Replacements in a minibinder against bacterial FabZ

The target was 3-hydroxyacyl-[acyl-carrier-protein] dehydratase FabZ: MFDINEIKNINKHRYPFLLLDRVLEYEEGKRAKGLKNVTINEAFFNGHFPEQPILPGVLIIESMAQLASILTKDMGNVLGFLSSIYNARFLKPVVPGDQLIIEVEIYQRVKNLYRIKAKAEVSEKKVAAANLGFIILNVNEIKGKMNE

The starting design was a 74-residue minibinder: GFITMYGYLQSEEGKEALLSLFENIVKSQDKEVIEAAREDRKKFLKTAKEMFADLPYIVAYAKDSLAILNKRLS

Backbone model:
Amino acid sequence: MFDINEIKNINKHRYPFLLLDRVLEYEEGKRAKGLKNVTINEAFFNGHFPEQPILPGVLIIESMAQLASILTKDMGNVLGFLSSIYNARFLKPVVPGDQLIIEVEIYQRVKNLYRIKAKAEVSEKKVAAANLGFIILNVNEIKGKMNE
Amino acid sequence: GFITMYGYLQSEEGKEALLSLFENIVKSQDKEVIEAAREDRKKFLKTAKEMFADLPYIVAYAKDSLAILNKRLS
């Protein structure tokens, strides 16, 4: 269980793009479960959509990616490059007042490429799913590369 | 994360910068990792067309990055 201060010590993301409020479950090198509260006060609802606020699917994917990066917490001085997003499905709209419950799991590894399955639920009903690919890079070996 | 990718993909120059970064990362990877990334990038291209076609440059980035992987394996 990690609160927002612990998450900020692991991940570099900050307002307005910190999209993970709490880590509820964590199994080192295997899986994590996280929480994102969806509130009316998010600036992107002004444009998406003024008469019907809906959390953009791309931000659901970003929340999944931020939770997945928590799985690198015990891998040493590394950066995770988000190399792929595939099999994305957005099954139900997510709206202000919802609590987005996200689960990520490493299901395959090819050396430093990690394949992750992710799902998101609201009120125990699946609202989104995707697969994510991360290439894990040692920071000491990175010269001029951008953190993903 | 995805937000960083999206930020790059707001201009042709940003797309080219992201492709250059991707190419530099791929350059240092084992052939086995490149093969696996190519498999996943094909799926990424399909997903980009189906789910993210309205986002600027994402389909073009998926296509061009797949071409980088193909070239590294030829």

The site ran along the target's strand from Phe81 to Tyr86 and on to Ala88 and Phe90, with hydrophobic Val58, Ile135 and Leu137 and basic Lys111 and Arg115 nearby. All structures and binding outcomes described here were computed, not measured. Each variant was built on and compared with the template, meaning the best design up to that point.

On a quick pass, Tyr8Glu+Ile25Tyr was predicted to hurt binding. Ile25, in the binder's first helix, had rested against target Phe81, Ile135 and Leu137, whereas tyrosine kept only Leu137. The larger, more polar ring may have fitted this hydrophobic patch poorly. Binder loop position 8 made no steady contact in either form.

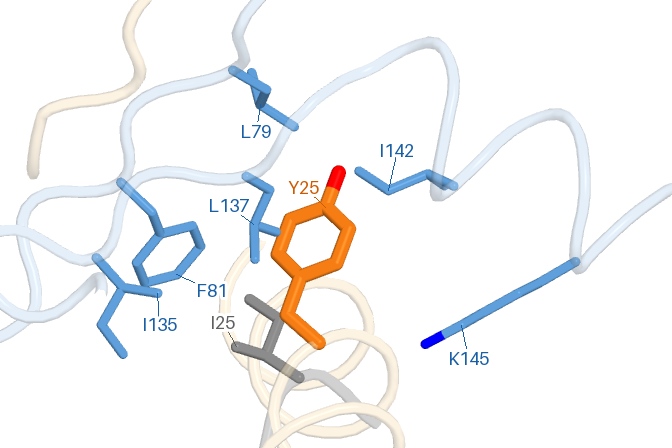
Ile25Tyr beside target Phe81, Ile135 and Leu137, with the old side chain gray, the new one orange and target residues blue. Throughout, dashed lines are the polar contacts of just the one model drawn; only those that persist from model to model count as bonds in the text.

Asn24Gln+Arg41Met greatly weakened predicted binding. Arg41, in the binder's second helix, had hydrogen-bonded to the backbone of target Ser83. Methionine still touched that residue, but its side chain cannot donate a hydrogen bond, a plausible cause of the loss. In the first helix, Gln24 gave up only a glancing contact with target Lys145.

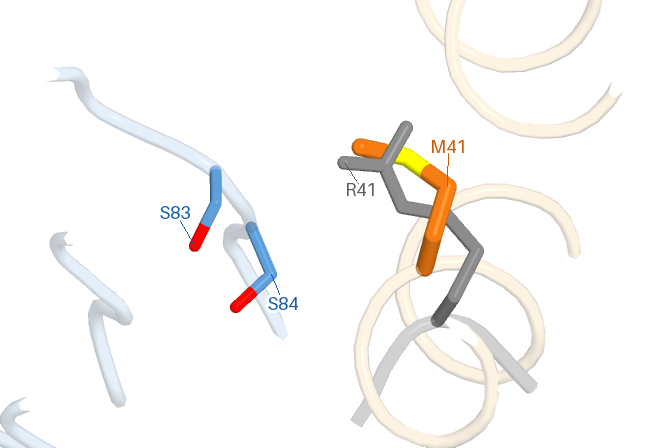
Arg41Met beside target Ser83 and Ser84.

Our calculations indicated that Thr4Ile+Asp30Phe strongly disfavored complex formation, leaving no reliable pose. Binder Thr4 had made no steady contact, while loop residue Asp30 had formed a salt bridge with target Lys111. Swapping that carboxylate for an uncharged ring probably removed a useful anchor.

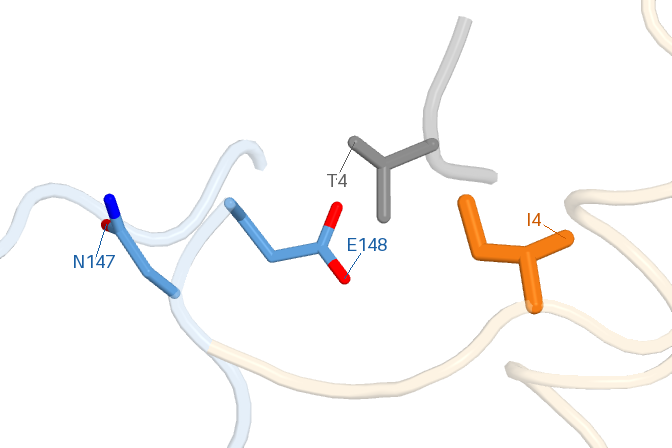
Thr4Ile, laid onto the template's pose, near target Asn147 and Glu148.

Phe2His+Phe44Asn seemed binding-neutral in the prediction. In the binder's N-terminal strand, Phe2 had only grazed target Leu82, but histidine hydrogen-bonded to target His13 and Glu62 and nestled among Ala65, Gln66, Ser69, Gly80 and Phe134. In the second helix, Asn44 kept the phenylalanine's contacts with target Ser84 and Ile85 and added a hydrogen bond to the Ile85 backbone. The cost of burying polar groups may have offset the new bonds, and neither replacement was kept.

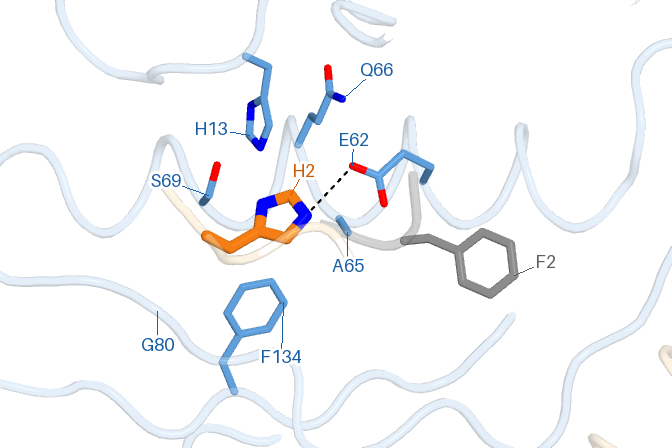
Phe2His near target His13, Glu62, Ser69 and Phe134, with the template laid onto the new pose.

Phe2Tyr+Ile3Pro had essentially no effect on predicted binding, and the template stayed. Binder Tyr2 traded the faint contact with target Leu82 for packing against Lys12. Pro3 just brushed target His13, where isoleucine had had no steady partner, so there was apparently little contact to lose at either position.

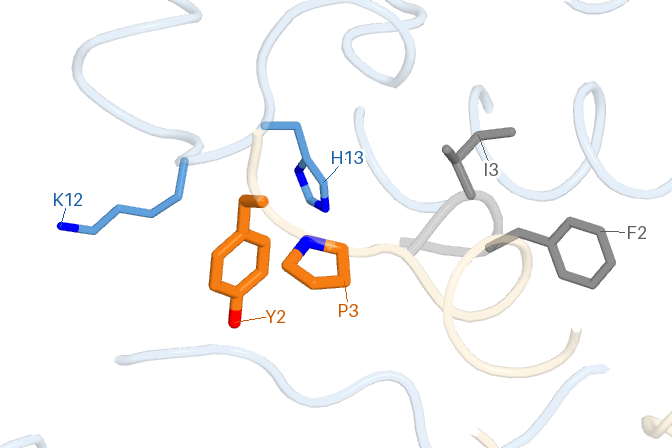
Phe2Tyr+Ile3Pro near target Lys12 and His13, with the template laid onto the new pose.

The calculations indicated that Tyr8Phe+Tyr61Leu disfavored complex formation. Binder position 8 again had no steady partner, and Leu61, in the third helix, lost the tyrosine's marginal contact with target Phe81. Binder Phe52 gained contact with target Ala88. These small changes did not explain the result.

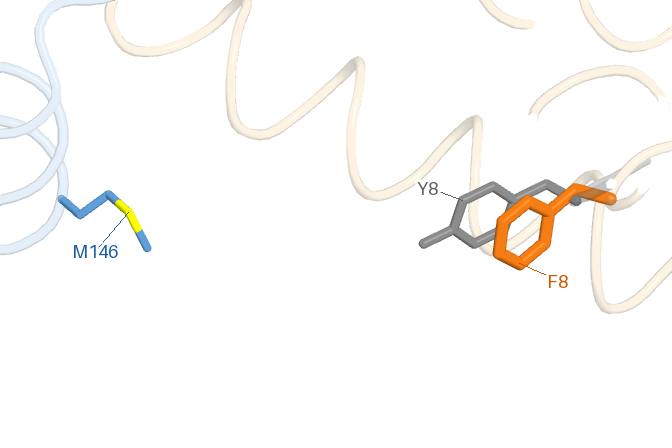
Tyr8Phe near target Met146.

A quick pass on Phe44Ile+Tyr61Phe predicted severe harm to binding, and the binder could not be placed with confidence. Binder Phe44 had lain across target Ser84 and Ile85. Isoleucine, branched close to the backbone, may have covered that strand less well, although the loss of the binder's Tyr61 hydroxyl could also have mattered.

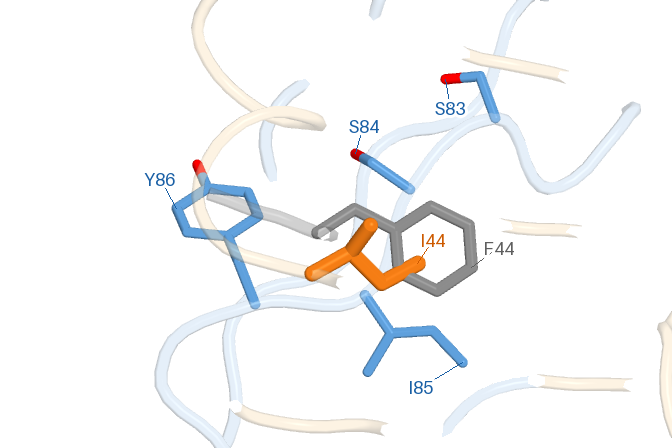
Phe44Ile beside target Ser83, Ser84, Ile85 and Tyr86.

Gln29Val+Ile68Phe improved predicted binding, and this variant became the template. In the loop after the binder's first helix, Gln29 had hydrogen-bonded to target Asn112. Valine instead sat against target Leu137, plausibly extending the hydrophobic contact made by binder Ile25. Position 68, in the third helix, had no steady target contact before or after, but phenylalanine could have acted through the binder's own fold, so the credit could not be divided.

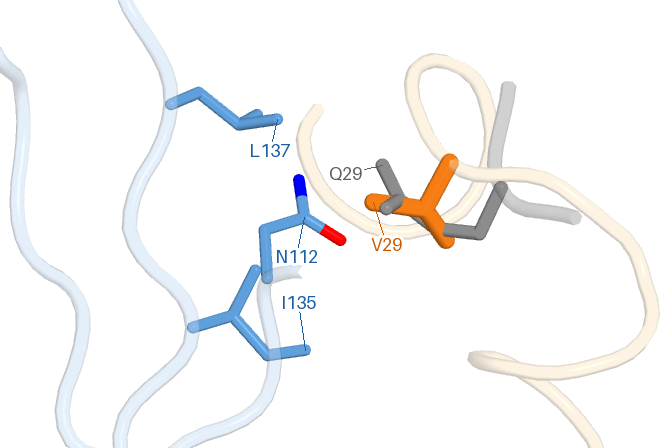
Gln29Val beside target Asn112, Ile135 and Leu137.

Our calculations indicated that Met5His+Glu39Lys strongly disfavored the complex, with no dependable pose emerging. Binder loop residue Met5 had packed against target Leu82 and Ile85, and Glu39, in the second helix, had paired with target Arg115. Either a polar ring on that hydrophobic surface or a positive charge facing the arginine could have been responsible.

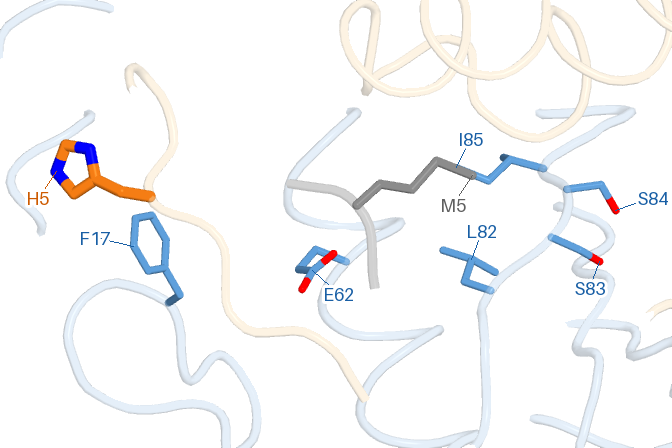
Met5His, laid onto the template's pose, near target Phe17, Glu62, Leu82 and Ile85.

Tyr6Glu+Phe22Tyr seemed to hurt modelled binding badly. In this template, binder loop residue Tyr6 lay against target Phe17, Val58, Leu59 and Glu62. Glutamate kept the Phe17 contact and made a backbone hydrogen bond with Glu62, but lost the other packing, and binder Thr4 also stopped packing against Glu62. An acid probably suited this hydrophobic, partly acidic spot poorly. In the first helix, Tyr22 retained target Phe81 and added Ser83.

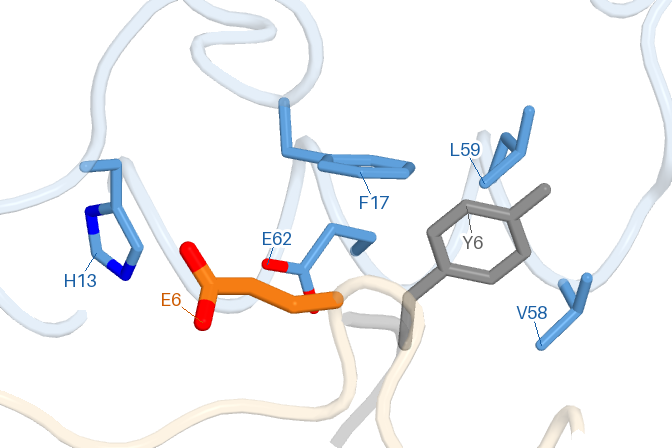
Tyr6Glu among target Phe17, Val58, Leu59 and Glu62.

Asp30Glu+Phe44Met sharply weakened predicted binding and gave no trustworthy pose. Both replacements were chemically conservative. The binder's salt bridge to target Lys111 may have needed the shorter reach of aspartate, or flexible methionine may have been a poor substitute for the ring over target Ser84 and Ile85.

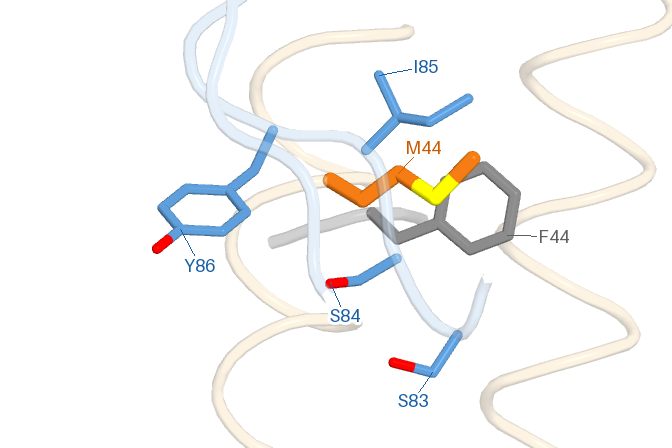
Phe44Met beside target Ser83, Ser84, Ile85 and Tyr86.

By our calculations, Val29Tyr+Glu39Ile strongly disfavored complex formation. Binder Tyr29 lay against target Asn112 and Ile135 instead of Leu137, and Ile39 only skimmed target Arg115, with the salt bridge gone. Farther away, binder Gly1 and Thr4 lost hydrogen bonds to target Val78 and His13, respectively. New packing by binder Leu21 and Phe52 apparently did not make up for these losses.

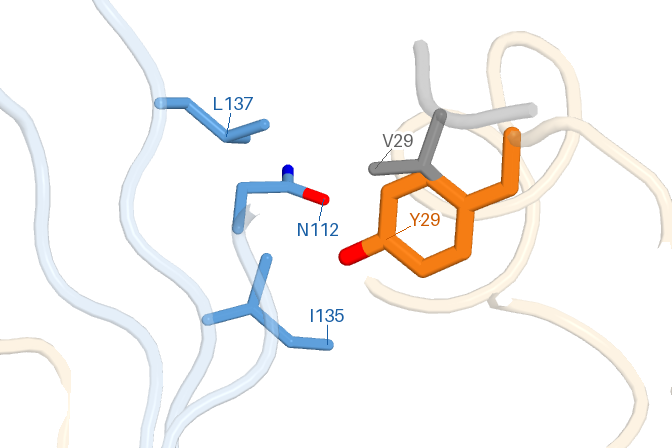
Val29Tyr beside target Asn112, Ile135 and Leu137.

On a quick pass, Tyr6Ile+Val29Leu was predicted to be about binding-neutral, and it was not carried forward. Binder Ile6 held on to target Val58 and Glu62 but not Phe17 or Leu59, while Leu29 touched target Ile135 in place of Leu137. Both positions seemed to tolerate another hydrophobic side chain, perhaps helped by added packing of binder Thr47 and Met51 against target Ala88.

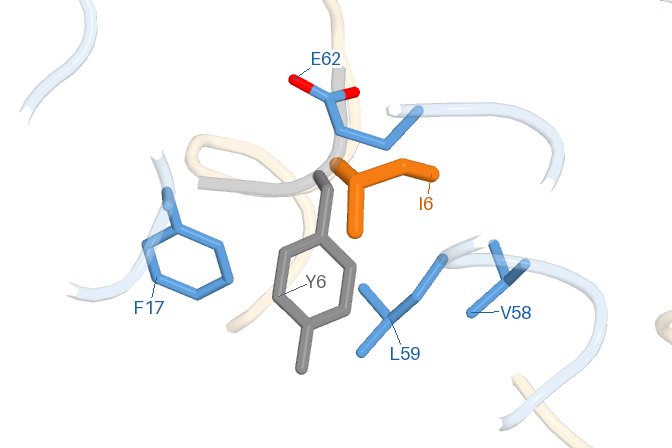
Tyr6Ile among target Phe17, Val58, Leu59 and Glu62.

Phe2Tyr+Val29Arg weakened computed binding. The template's Phe2 sat against target Ser69, Thr72, Gly80 and Phe134. Tyrosine kept most of this, reached target His13, Ala65 and Gln66, and hydrogen-bonded to Glu62. Binder Arg29 exchanged packing on target Leu137 for a salt bridge with Glu141, but came close to the like charge of Lys145. The binder also lost its Gly1 and Thr4 hydrogen bonds to target Val78 and His13, and its Glu32 salt bridge to target Lys111, which together may have outweighed the gains.

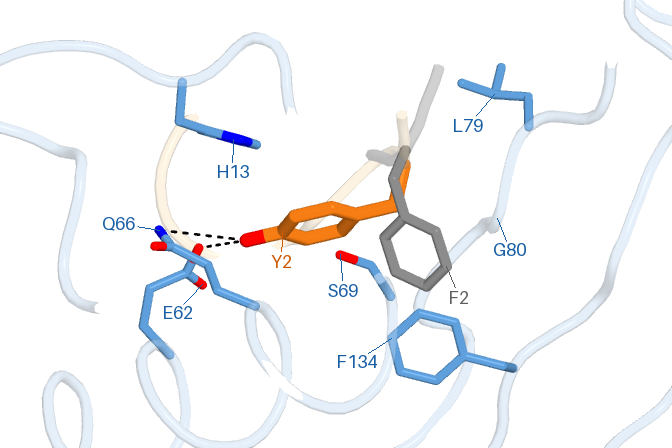
Phe2Tyr among target His13, Glu62, Ser69, Gly80 and Phe134.

Our calculations indicated that Glu32Ile+Ala36Asp strongly disfavored the complex, and no pose was convincing. Both residues, in the binder's second helix, had touched target Val110. Isoleucine could not keep the Glu32 salt bridge to target Lys111, and aspartate may have pressed a charge against the hydrophobic valine, even with target Arg115 close by.

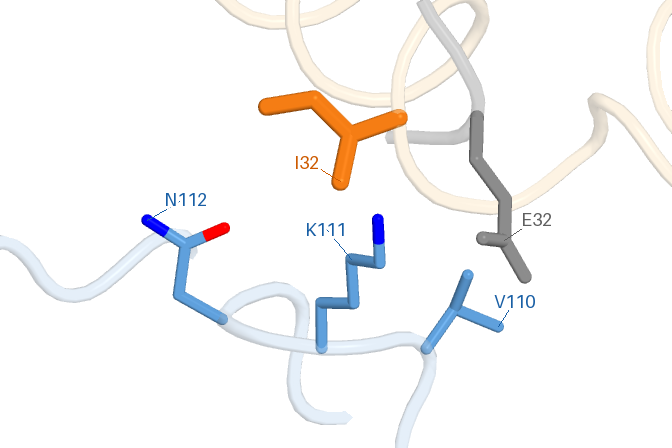
Glu32Ile, laid onto the template's pose, near target Val110, Lys111 and Asn112.

Ile25Leu+Arg41Asn seemed to help binding in the prediction, and both replacements entered the template. Binder Leu25 stayed on target Phe81 and Leu137 but left Ile135, and Asn41 preserved the hydrogen bond to the target's Ser83 backbone. Elsewhere, binder Met51 gained target Ala88, while binder Phe2 lost target Phe134. Leucine generally suits a helix better than isoleucine, and asparagine has less flexibility to lose than arginine, so either could have contributed. The contacts alone did not account for the gain.

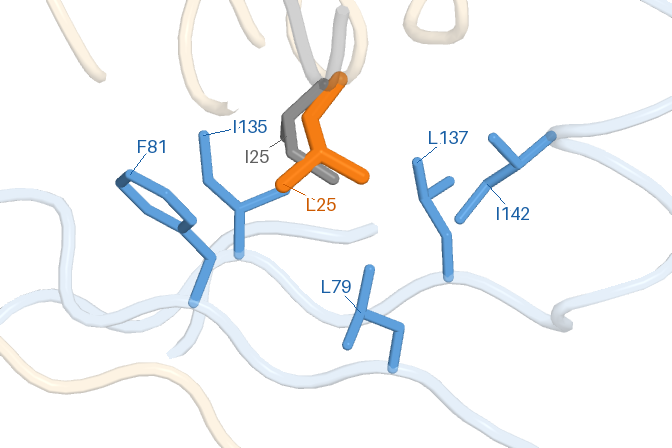
Ile25Leu beside target Phe81, Ile135 and Leu137.

Gly7Val+Thr47Phe greatly weakened predicted binding. Thr47, in the binder's second helix, had fitted against target Tyr86 and Ala88 while hydrogen-bonding to the Asn87 backbone. Phenylalanine lacked the hydroxyl and was probably too bulky, making only faint contact with target Ile85 and Ala88, and binder Met51 lost Ala88 as well. In the binder's loop, Val7 gave up the glycine's slight contact with target Phe17.

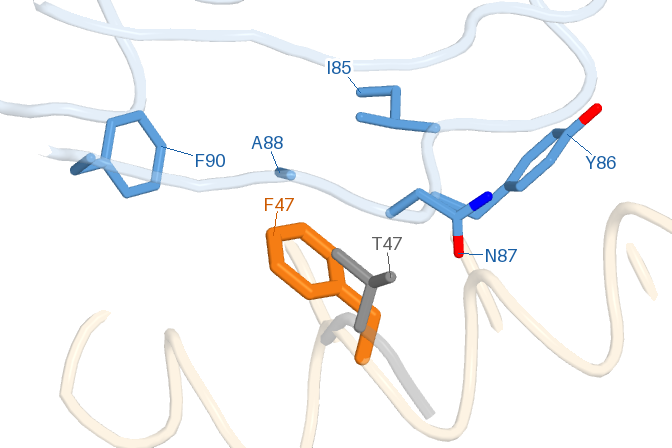
Thr47Phe beside target Ile85, Tyr86, Asn87 and Ala88.

The calculations indicated that Ala36Phe+Ile58Leu was roughly neutral toward complex formation, so the template was unchanged. Binder Phe36 kept the alanine's packing against target Val110 and its backbone hydrogen bond to target Arg115, which suggested room for a larger nonpolar group. Binder position 58, in the third helix, only grazed the target's Val58 with either side chain.

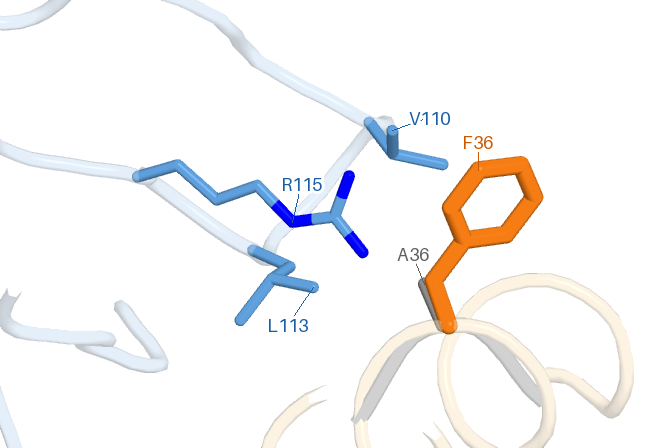
Ala36Phe beside target Val110, Leu113 and Arg115.

A quick pass on Thr47Val+Tyr61Leu predicted a large loss of binding. Binder Val47, nearly the shape of threonine, still touched target Tyr86 but lost Ala88 and the hydrogen bond to the Asn87 backbone. That pointed to the hydroxyl, although binder Leu61, which again lost the faint contact with target Phe81, had also appeared in an earlier unfavorable variant. Binder Tyr6, Leu18 and Asp30 lost packing too, while Met5 gained some.

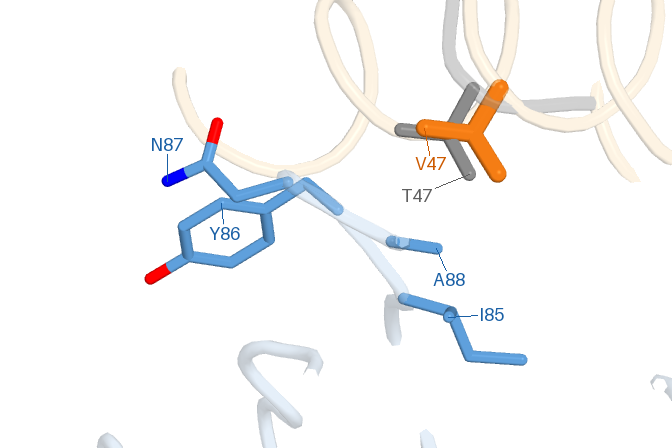
Thr47Val beside target Ile85, Tyr86, Asn87 and Ala88.

The best design overall carried Ile25Leu+Gln29Val+Arg41Asn+Ile68Phe. It had a confidently modelled interface and was predicted to bind far better than the starting design.

Its sequence was: GFITMYGYLQSEEGKEALLSLFENLVKSVDKEVIEAAREDNKKFLKTAKEMFADLPYIVAYAKDSLAFLNKRLS

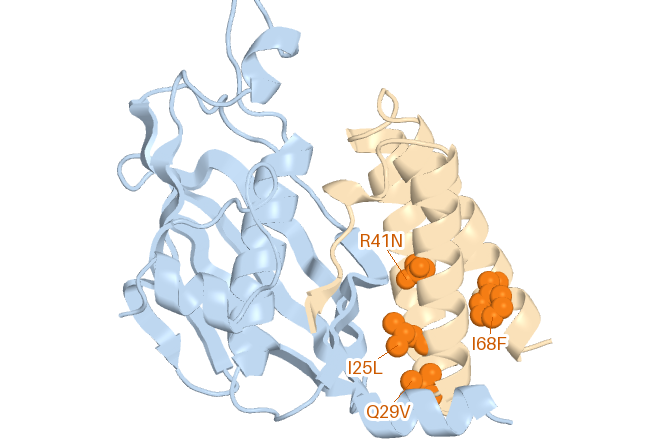
The whole final complex, with the target pale blue, the binder pale orange and the side chains that differ from the start as orange spheres.

Overall, the predictions favored a binder that combined hydrogen bonds to the target's backbone with hydrophobic packing alongside. In the final model, binder Gly1 and Ile3 paired backbone to backbone with target Val78, Gly80 and Leu82, while binder Asn41 and Thr47 bonded to the backbone of target Ser83 and Asn87. Compact hydrogen-bonding side chains were favored at those two helix positions. For packing, the predictions favored aliphatic residues at binder positions 25 and 29 near target Leu137, and hydrophobic residues at 5 and 6. Binder Phe44 covered target Ser84 and Ile85, and of the alternatives tried there only asparagine, accompanied by His2, was tolerated. Binder Asp30, Glu32 and Asp40 supplied the negative charge facing target Lys111 and Arg115.

The predictions argued against nonpolar residues at binder positions 41 and 47, tyrosine at 25 or 29, and charge at 6, 29 or 36. They also argued against replacing binder Asp30, Glu32, Glu39 or Tyr61, even though the last two were not among the final interface contacts. Because every variant carried two replacements, each of these single-position preferences remained an inference.